# Fitting a nanobody to a MoaD/ThiS family protein

The surface this nanobody covers is a patch of strands, with neighboring loops and helix edges, on a MoaD/ThiS family protein from Ignisphaera. Every structure and binding outcome here is computed, and none comes from an experiment.

Target: MQLKDMGKSLRININIYMDLAKKLGWKNIELVIDKEKTTFNEILSTVKDLKDAIINQLDDYIILINGLNIKLLKGLETEILGDTTIDIFPPAAGGINKH

Starting nanobody: QVKLEESGGGLVQAGRSLRLSCAASEHLSSLALMGWFRQAPGKERESVAVIAISGGITSYADSVKGRFTISRDNAKKTLYLQMNSLKPEDTAVYYCAAKGPRSPYFDSWGQGTQVTVSS

Computed backbone of the complex, before any changes:
């Protein structure tokens, strides 16, 4: 079972922090995606509560893909080609409803 | 795994300041993320402040924004937490933690340093 997935599946860990985690009620999820590659946008579409929370203010969040800020990559279209850790932090300015 | 050692905790009166330090066994550039976490008695450990090592971007819990500042000194391999305007609810064991770029979790932790804020 594990062997047939090694070249065709992606293990994605998404960690969220601070008041974003409190808002959504979770800190980490693990996705196994039955593809050899995907995009950050496609990952978000799989996790609807996260997408709904951040998509309209995406530039305000700190989003790291394997430690690199997506602003230094291709943003939503950043390719995910291997097992990947995504870390998402809320905006520096204000809490839940302040912007 | 990087070894982490916290210092600077203690007993302090409300309204005062304290600075925590975290010495790392290796250069911080090998890491993706460092942060301070805290755990009060009977509560879950919570994230307080984090810094993305590349670029130095920081994020804070709402409960500490404007009062706490995370920073680093790469030459000294040290992470800091400046805690101003301390409140009794800040009383906790404070932990320094780190993770590498591909690590799925914070997998390097200090032993913790106690901060006690008296009213």
């Amino acid at each position: 079972m594990q062997l047939k997935d090694m070249g065709k599946s992606l293990r994605i860990n998404i960690n969220i922090y601070m008041d974003l985690a409190k808002k959504l009620g979770w800190k980490n999820i693990e996705l196994v995606i039955d593809k050899e590659k995907t995009t950050f946008n496609e990952i978000l579409s799989t996790v609807k509560d996260l997408k709904d929370a951040i998509i309209n203010q995406l530039d305000d969040y700190i989003i790291l893909i394997n430690g690199l800020n997506i602003k230094l990559l291709k943003g939503l279209e950043t390719e995910i080609l291997g097992d990947t850790t995504i870390d998402i932090f809320p905006p520096a300015a204000g809490g839940i409803n302040k912007h | 795994q990087v070894k982490l050692e916290e210092s600077g905790g203690g007993l302090v009166q409300a309204g005062r300041s304290l600075r925590l330090s975290c010495a790392a066994s290796e250069h911080l550039s090998s890491l993706a993320l460092m942060g301070w976490f805290r755990q009060a008695p009977g509560k879950e450990r919570e994230s307080v402040a984090v810094i993305a090592i590349s670029g130095g971007i920081t994020s804070y819990a709402d409960s500490v924004k404007g009062r706490f500042t995370i920073s680093r000194d790469n030459a000294k391999k040290t992470l800091y937490l400046q805690m101003n305007s301390l409140k009794p609810e800040d009383t906790a064991v404070y932990y320094c933690a780190a993770k590498g770029p591909r690590s799925p979790y914070f997998d390097s932790w200090g032993q913790g340093t106690q901060v006690t804020v008296s009213s």

Numbering runs sequentially along each chain, without an antibody scheme. Swaps are always in the binder, whose variable loops are CDR1, CDR2 and CDR3. Each mutant is built on and compared with the reference, the best design so far.

## The strand face and its neighboring loops

Problem: Predict which way Leu33Tyr + Arg102Thr + Ser103His shifts affinity.

Solution: Downward; predicted affinity drops. In the reference, CDR1's Leu33 rests against target Leu64, Asp87 and Phe89, while the CDR3 backbone at 102 and 103 hydrogen-bonds to target Thr85. The mutant has no reliable pose, so the cause is unclear.

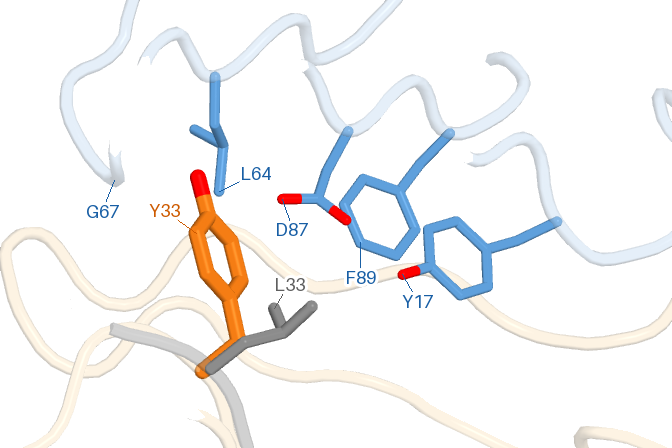
Leu33Tyr overlaid on the reference pose near target Leu64, Asp87 and Phe89, with the old side chain gray, the new orange and target residues blue. These views use one predicted model apiece and draw its polar contacts as dashes; some don't hold up in repeat predictions, and the text doesn't count them.

Problem: Would Ala52Met + Ser59Arg + Pro101Tyr make a stronger or weaker binder?

Solution: Much stronger, by prediction, and this becomes the reference. In CDR2, Met52 keeps alanine's contact with target Leu64 and adds Ile62. Arg59 retains serine's contact with target Phe89 and hydrogen bond to the Pro90 backbone, while reaching Met18, Ile62 and Ala92. CDR3's Tyr101 lies against target Gly67, which proline only grazed. Longer side chains plausibly cover more nonpolar surface, though no swap earns individual credit.

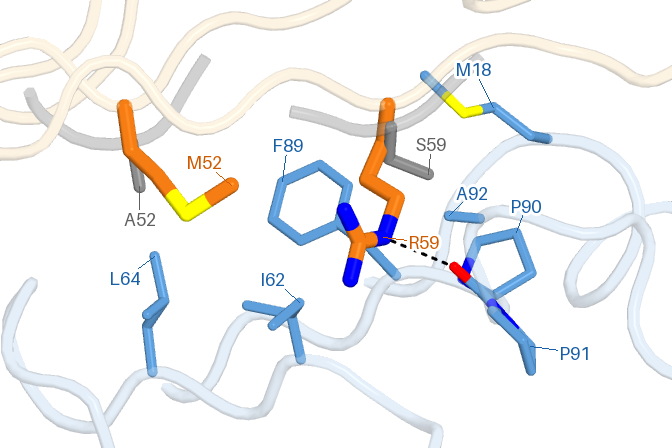
Ser59Arg and Ala52Met near target Met18, Ile62, Leu64 and Phe89.

Problem: In which direction does Gly56Asp + Arg59Ser push binding?

Solution: Downward, in the model. CDR2 position 56 makes no lasting contact either way. Ser59 keeps the hydrogen bond but gives up target Met18, Ile62 and Ala92, suggesting that arginine's reach matters.

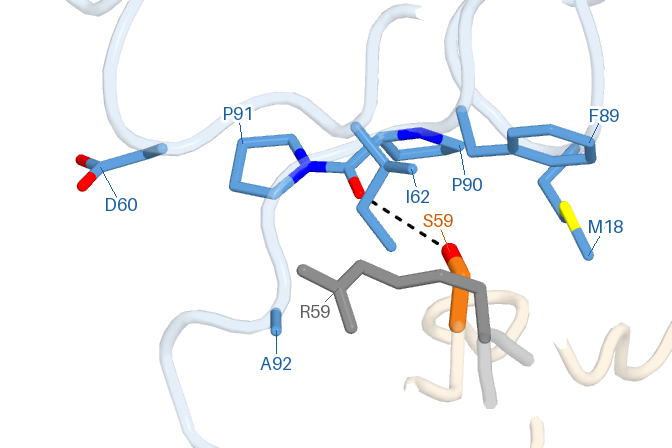
Arg59Ser near target Met18, Ile62, Phe89 and Pro90.

Problem: Does Leu33Pro + Tyr101Leu + Ser103Asn strengthen the binder's hold?

Solution: No, predicted binding gets much weaker. The swaps replace residues touching target Phe89, Gly67 and Thr85, respectively. Proline may distort the backbone, but no dependable pose emerges to show it.

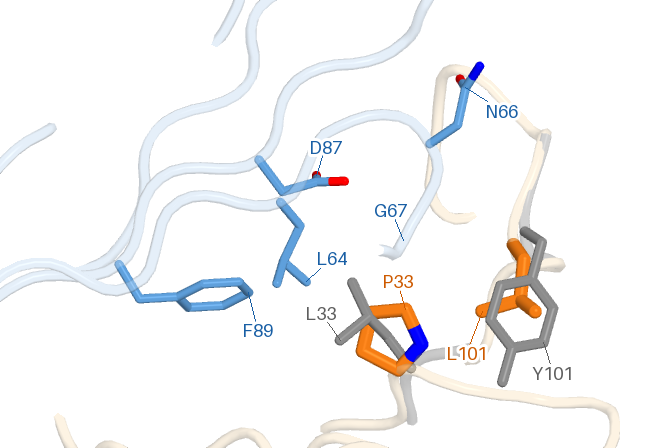
Leu33Pro and Tyr101Leu near target Leu64, Gly67 and Phe89.

Problem: Estimate whether Leu33Trp + Arg102Asn improves, impairs or maintains predicted binding.

Solution: It is expected to impair binding severely. In the reference, Leu33 touches target Phe89 and Arg102 only brushes Thr85. The mutant's placement is uncertain, and neither swap can be blamed alone.

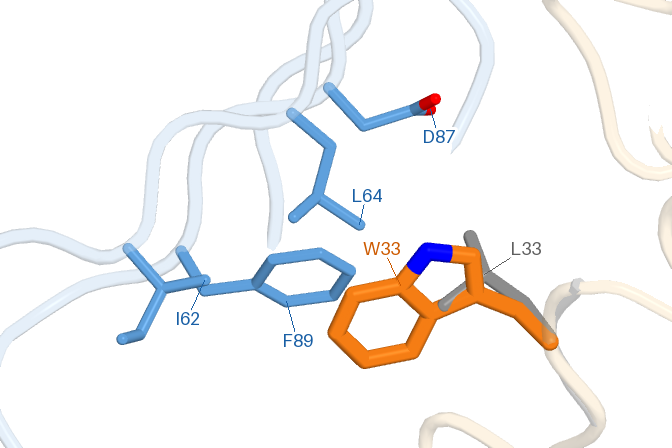
Leu33Trp overlaid on the reference pose near target Leu64, Asp87 and Phe89.

Problem: Suppose you are considering ordering Arg59Ser + Arg102Asn. Is it better or worse than the reference?

Solution: Worse; expected binding drops. Ser59 again loses target Met18, Ile62 and Ala92, while Asn102 gives up only a marginal contact. Two mutants predicted to be weaker now share Arg59Ser, which supports keeping the long side chain.

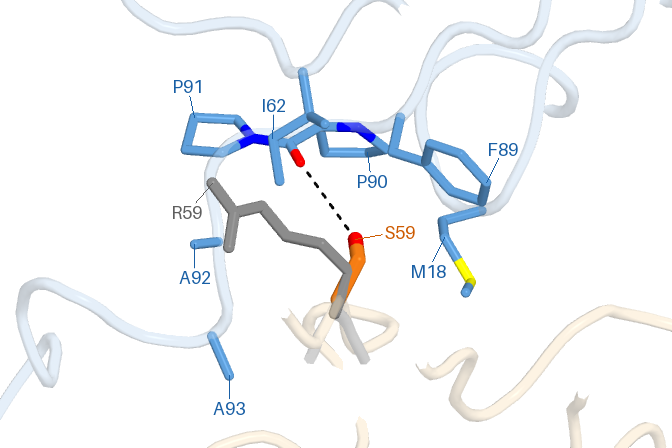
Arg59Ser near target Met18, Ile62, Pro90 and Ala92.

Problem: Predict how Leu33Arg + Tyr101Ile shifts affinity.

Solution: Sharply downward, in the prediction, with no trustworthy pose. Putting a charge beside target Phe89 may be costly, as may removing the ring that covers target Gly67.

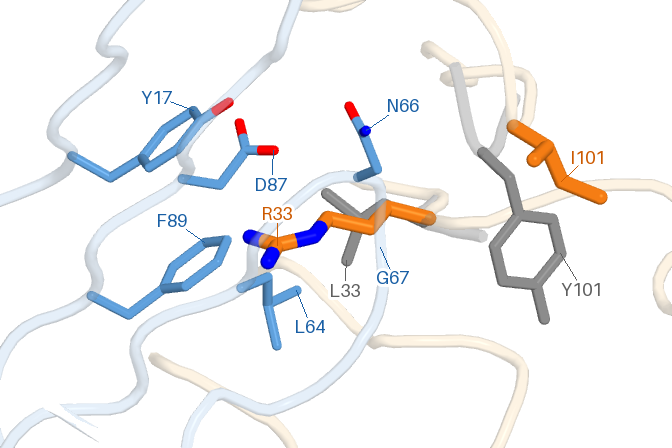
Leu33Arg and Tyr101Ile overlaid on the reference pose near target Gly67, Asp87 and Phe89.

Problem: Would you call Leu33Pro + Arg59Lys + Arg102Tyr stronger or weaker?

Solution: Much weaker, as modelled. Lysine preserves Arg59's charge but lacks its flat, hydrogen-bonding tip, and proline again replaces the leucine on target Phe89. Without a settled pose, the effects cannot be separated.

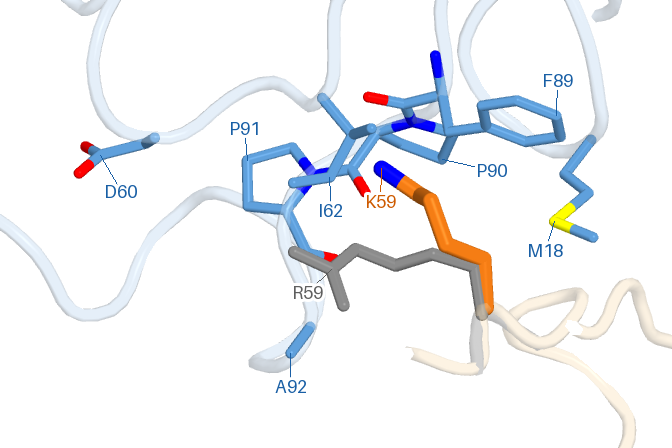
Arg59Lys overlaid on the reference pose near target Met18, Ile62 and Pro90.

## CDR3 and the surface shared with CDR1 and CDR2

Problem: Which way does Tyr105Arg + Phe106Gly push binding?

Solution: Downward, by prediction. CDR3 position 105 trades a glancing contact with target Asn15 for one with Thr85. Gly106 loses phenylalanine's contact with target Tyr17, although binder Phe37 now meets that ring. Binder Pro104 also lets go of target Asn13 and Asn15, so a flexible glycine may unsettle the loop.

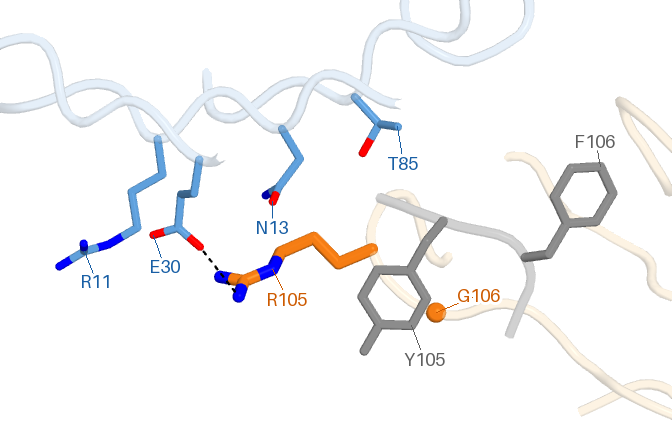
Tyr105Arg and Phe106Gly, with the old binder overlaid on the new pose, near target Arg11, Asn13, Glu30 and Thr85.

Problem: Does Arg59Asn + Tyr101His + Ser103Tyr tighten the binder's grip?

Solution: No, computed binding weakens greatly, and no convincing pose appears. The side chains covering target Met18 and Gly67 both shrink, while a bulky ring arrives beside target Thr85. Any of these could contribute.

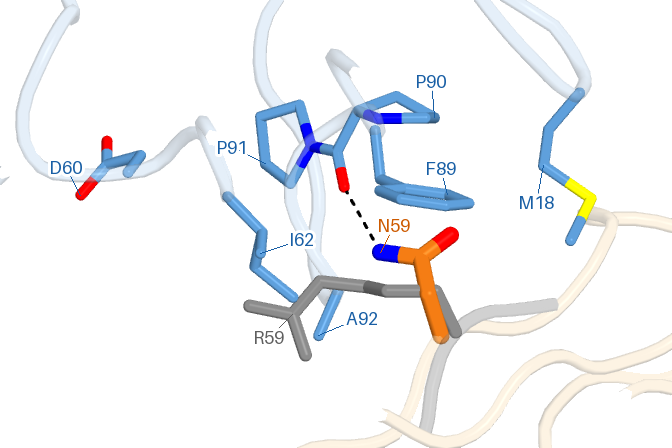
Arg59Asn near target Met18, Ile62, Phe89 and Pro90.

Problem: Does Leu33Trp + Phe106Leu improve, impair or maintain predicted binding?

Solution: Predicted binding improves greatly, and this mutant becomes the reference. Where Leu33 touched only target Phe89, Trp33 spans Tyr17, Leu64, Asp87 and Phe89 and hydrogen-bonds to Asp87. A broad ring with an NH donor suits this mixed surface. Leu106 leaves target Tyr17, which binder Phe37 picks up, and binder Lys99 loses its salt bridge to target Asp87.

Tryptophan fared badly alongside Arg102Asn, so context matters. Perhaps the smaller residue at 106 makes room around target Tyr17, but that is an inference.

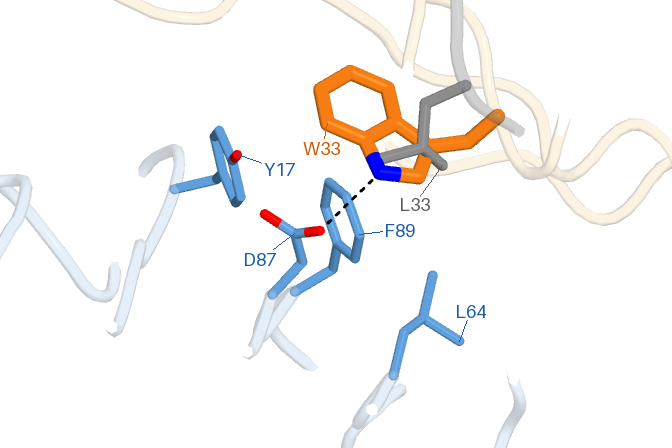
Leu33Trp near target Tyr17, Leu64, Asp87 and Phe89.

Problem: You could order Arg59Asn + Lys99His. Would it bind better or worse than the reference?

Solution: Far worse, the model predicts. CDR3's His99 touches target Thr85 just as lysine did. Asn59 keeps the hydrogen bond to target Pro90 but loses Met18, Ile62, Pro91 and Ala92. As with serine, that bond seems insufficient without the surrounding packing.

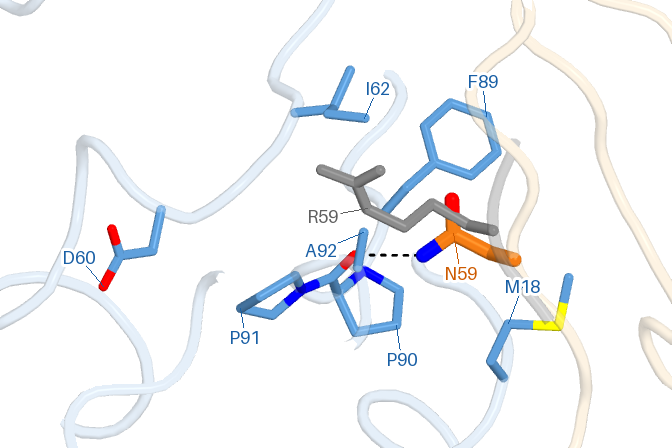
Arg59Asn near target Met18, Ile62, Pro90 and Pro91.

Problem: Predict the direction in which Lys99Arg + Arg102Asn moves affinity.

Solution: Upward; computed affinity rises, and this becomes the reference. Lys99 merely leaned on target Thr85, whereas Arg99 forms a salt bridge with Asp87 and a hydrogen bond to Tyr17. Its branched tip can serve both partners. Position 102 keeps its backbone bond to target Asn66, making Arg99 the likelier contributor, though it is not tested alone.

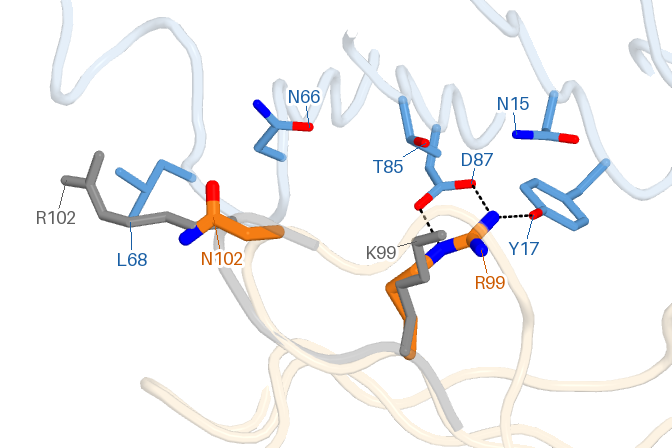
Lys99Arg and Arg102Asn near target Tyr17, Asn66 and Asp87.

## The center of the patch and its rim

Problem: Would Trp33Ala + Pro104Ala give a stronger or weaker binder?

Solution: A much weaker one is predicted, with no secure pose. Pro104 scarcely meets target Thr85, so removing the ring that spans target Tyr17, Leu64, Asp87 and Phe89 is the more plausible cause.

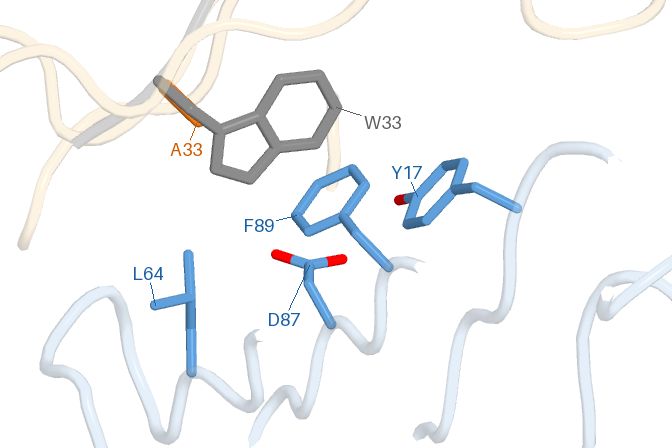
Trp33Ala overlaid on the reference pose near target Tyr17, Leu64, Asp87 and Phe89.

Problem: Where does Ala32Leu + Pro104Gly send binding?

Solution: Steeply downward, in the model. CDR1's Leu32 still touches target Gly67, and Gly104 gains a backbone hydrogen bond to Thr85. However, binder Trp33 and Met52 both lose target Leu64, and binder Tyr101 loses Gly67. Leucine may wedge the surfaces apart, or glycine may loosen CDR3.

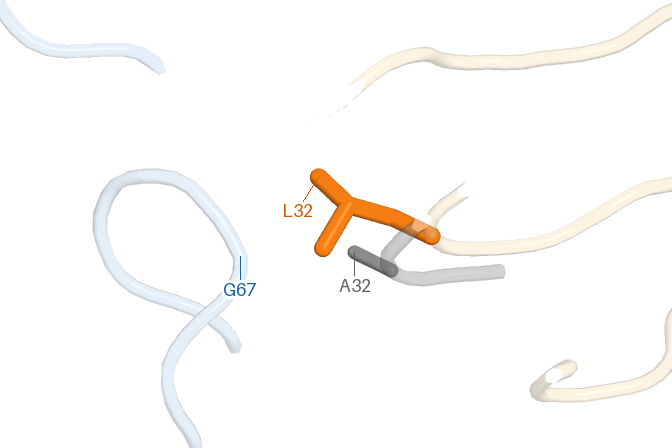
Ala32Leu beside target Gly67.

Problem: Does Val50Pro + Ile57Leu + Asn102Gln strengthen binding?

Solution: No, expected binding is far weaker, and the pose is unresolved. In the reference, CDR2's Val50 sits against target Met18 and Phe89, Ile57 skims Ile62, and Asn102 bonds to Asn66 through its backbone. Proline at a well-packed position is a suspect, but remains unproven.

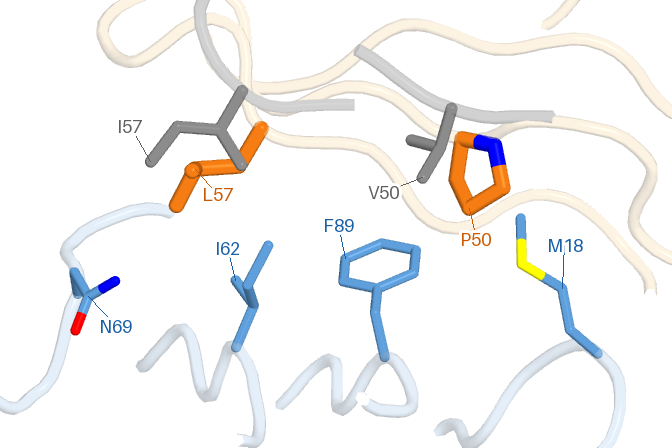
Val50Pro and Ile57Leu overlaid on the reference pose near target Met18, Ile62 and Phe89.

## What the target wants

The best design carries Leu33Trp + Ala52Met + Ser59Arg + Lys99Arg + Pro101Tyr + Arg102Asn + Phe106Leu. Its modelled interface is confident, and its predicted binding far exceeds that of the start.

Final nanobody: QVKLEESGGGLVQAGRSLRLSCAASEHLSSLAWMGWFRQAPGKERESVAVIMISGGITRYADSVKGRFTISRDNAKKTLYLQMNSLKPEDTAVYYCAARGYNSPYLDSWGQGTQVTVSS

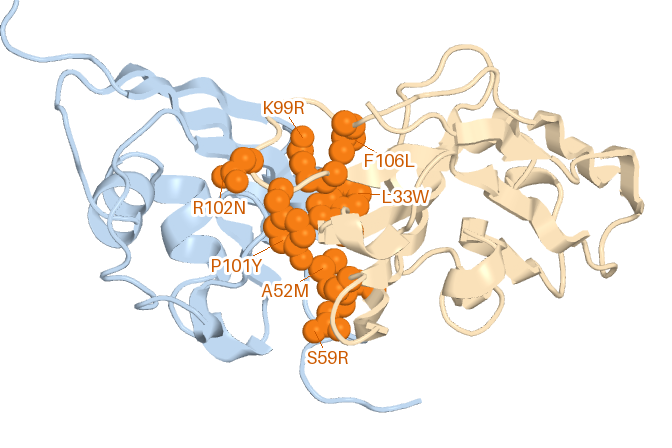
The whole final complex, with the target pale blue, the binder pale orange and side chains that differ from the start as orange spheres.

The predictions favor broad coverage of the target's nonpolar Met18, Ile62, Leu64 and Phe89. The binder supplies it with tryptophan at 33 (in company with Leu106), hydrophobic Val50 and Met52, and a long arginine at 59 that also bonds to the target's Pro90 backbone. Target Tyr17 and Asp87 suit hydrogen-bond donors, provided by binder Trp33 and Arg99. Around target Gly67, the favored arrangement is a small residue at 32 and tyrosine at 101. Binder framework residues Glu44 and Glu46 pair with target Lys27 and Lys22, though neither is tested by a swap.

The predictions disfavor short side chains at 59, alanine or arginine at 33, bulk at 32, proline at 33 or 50, and glycine at 104 or 106. Each of these warnings comes from combined swaps, so judge a side chain together with its neighbors.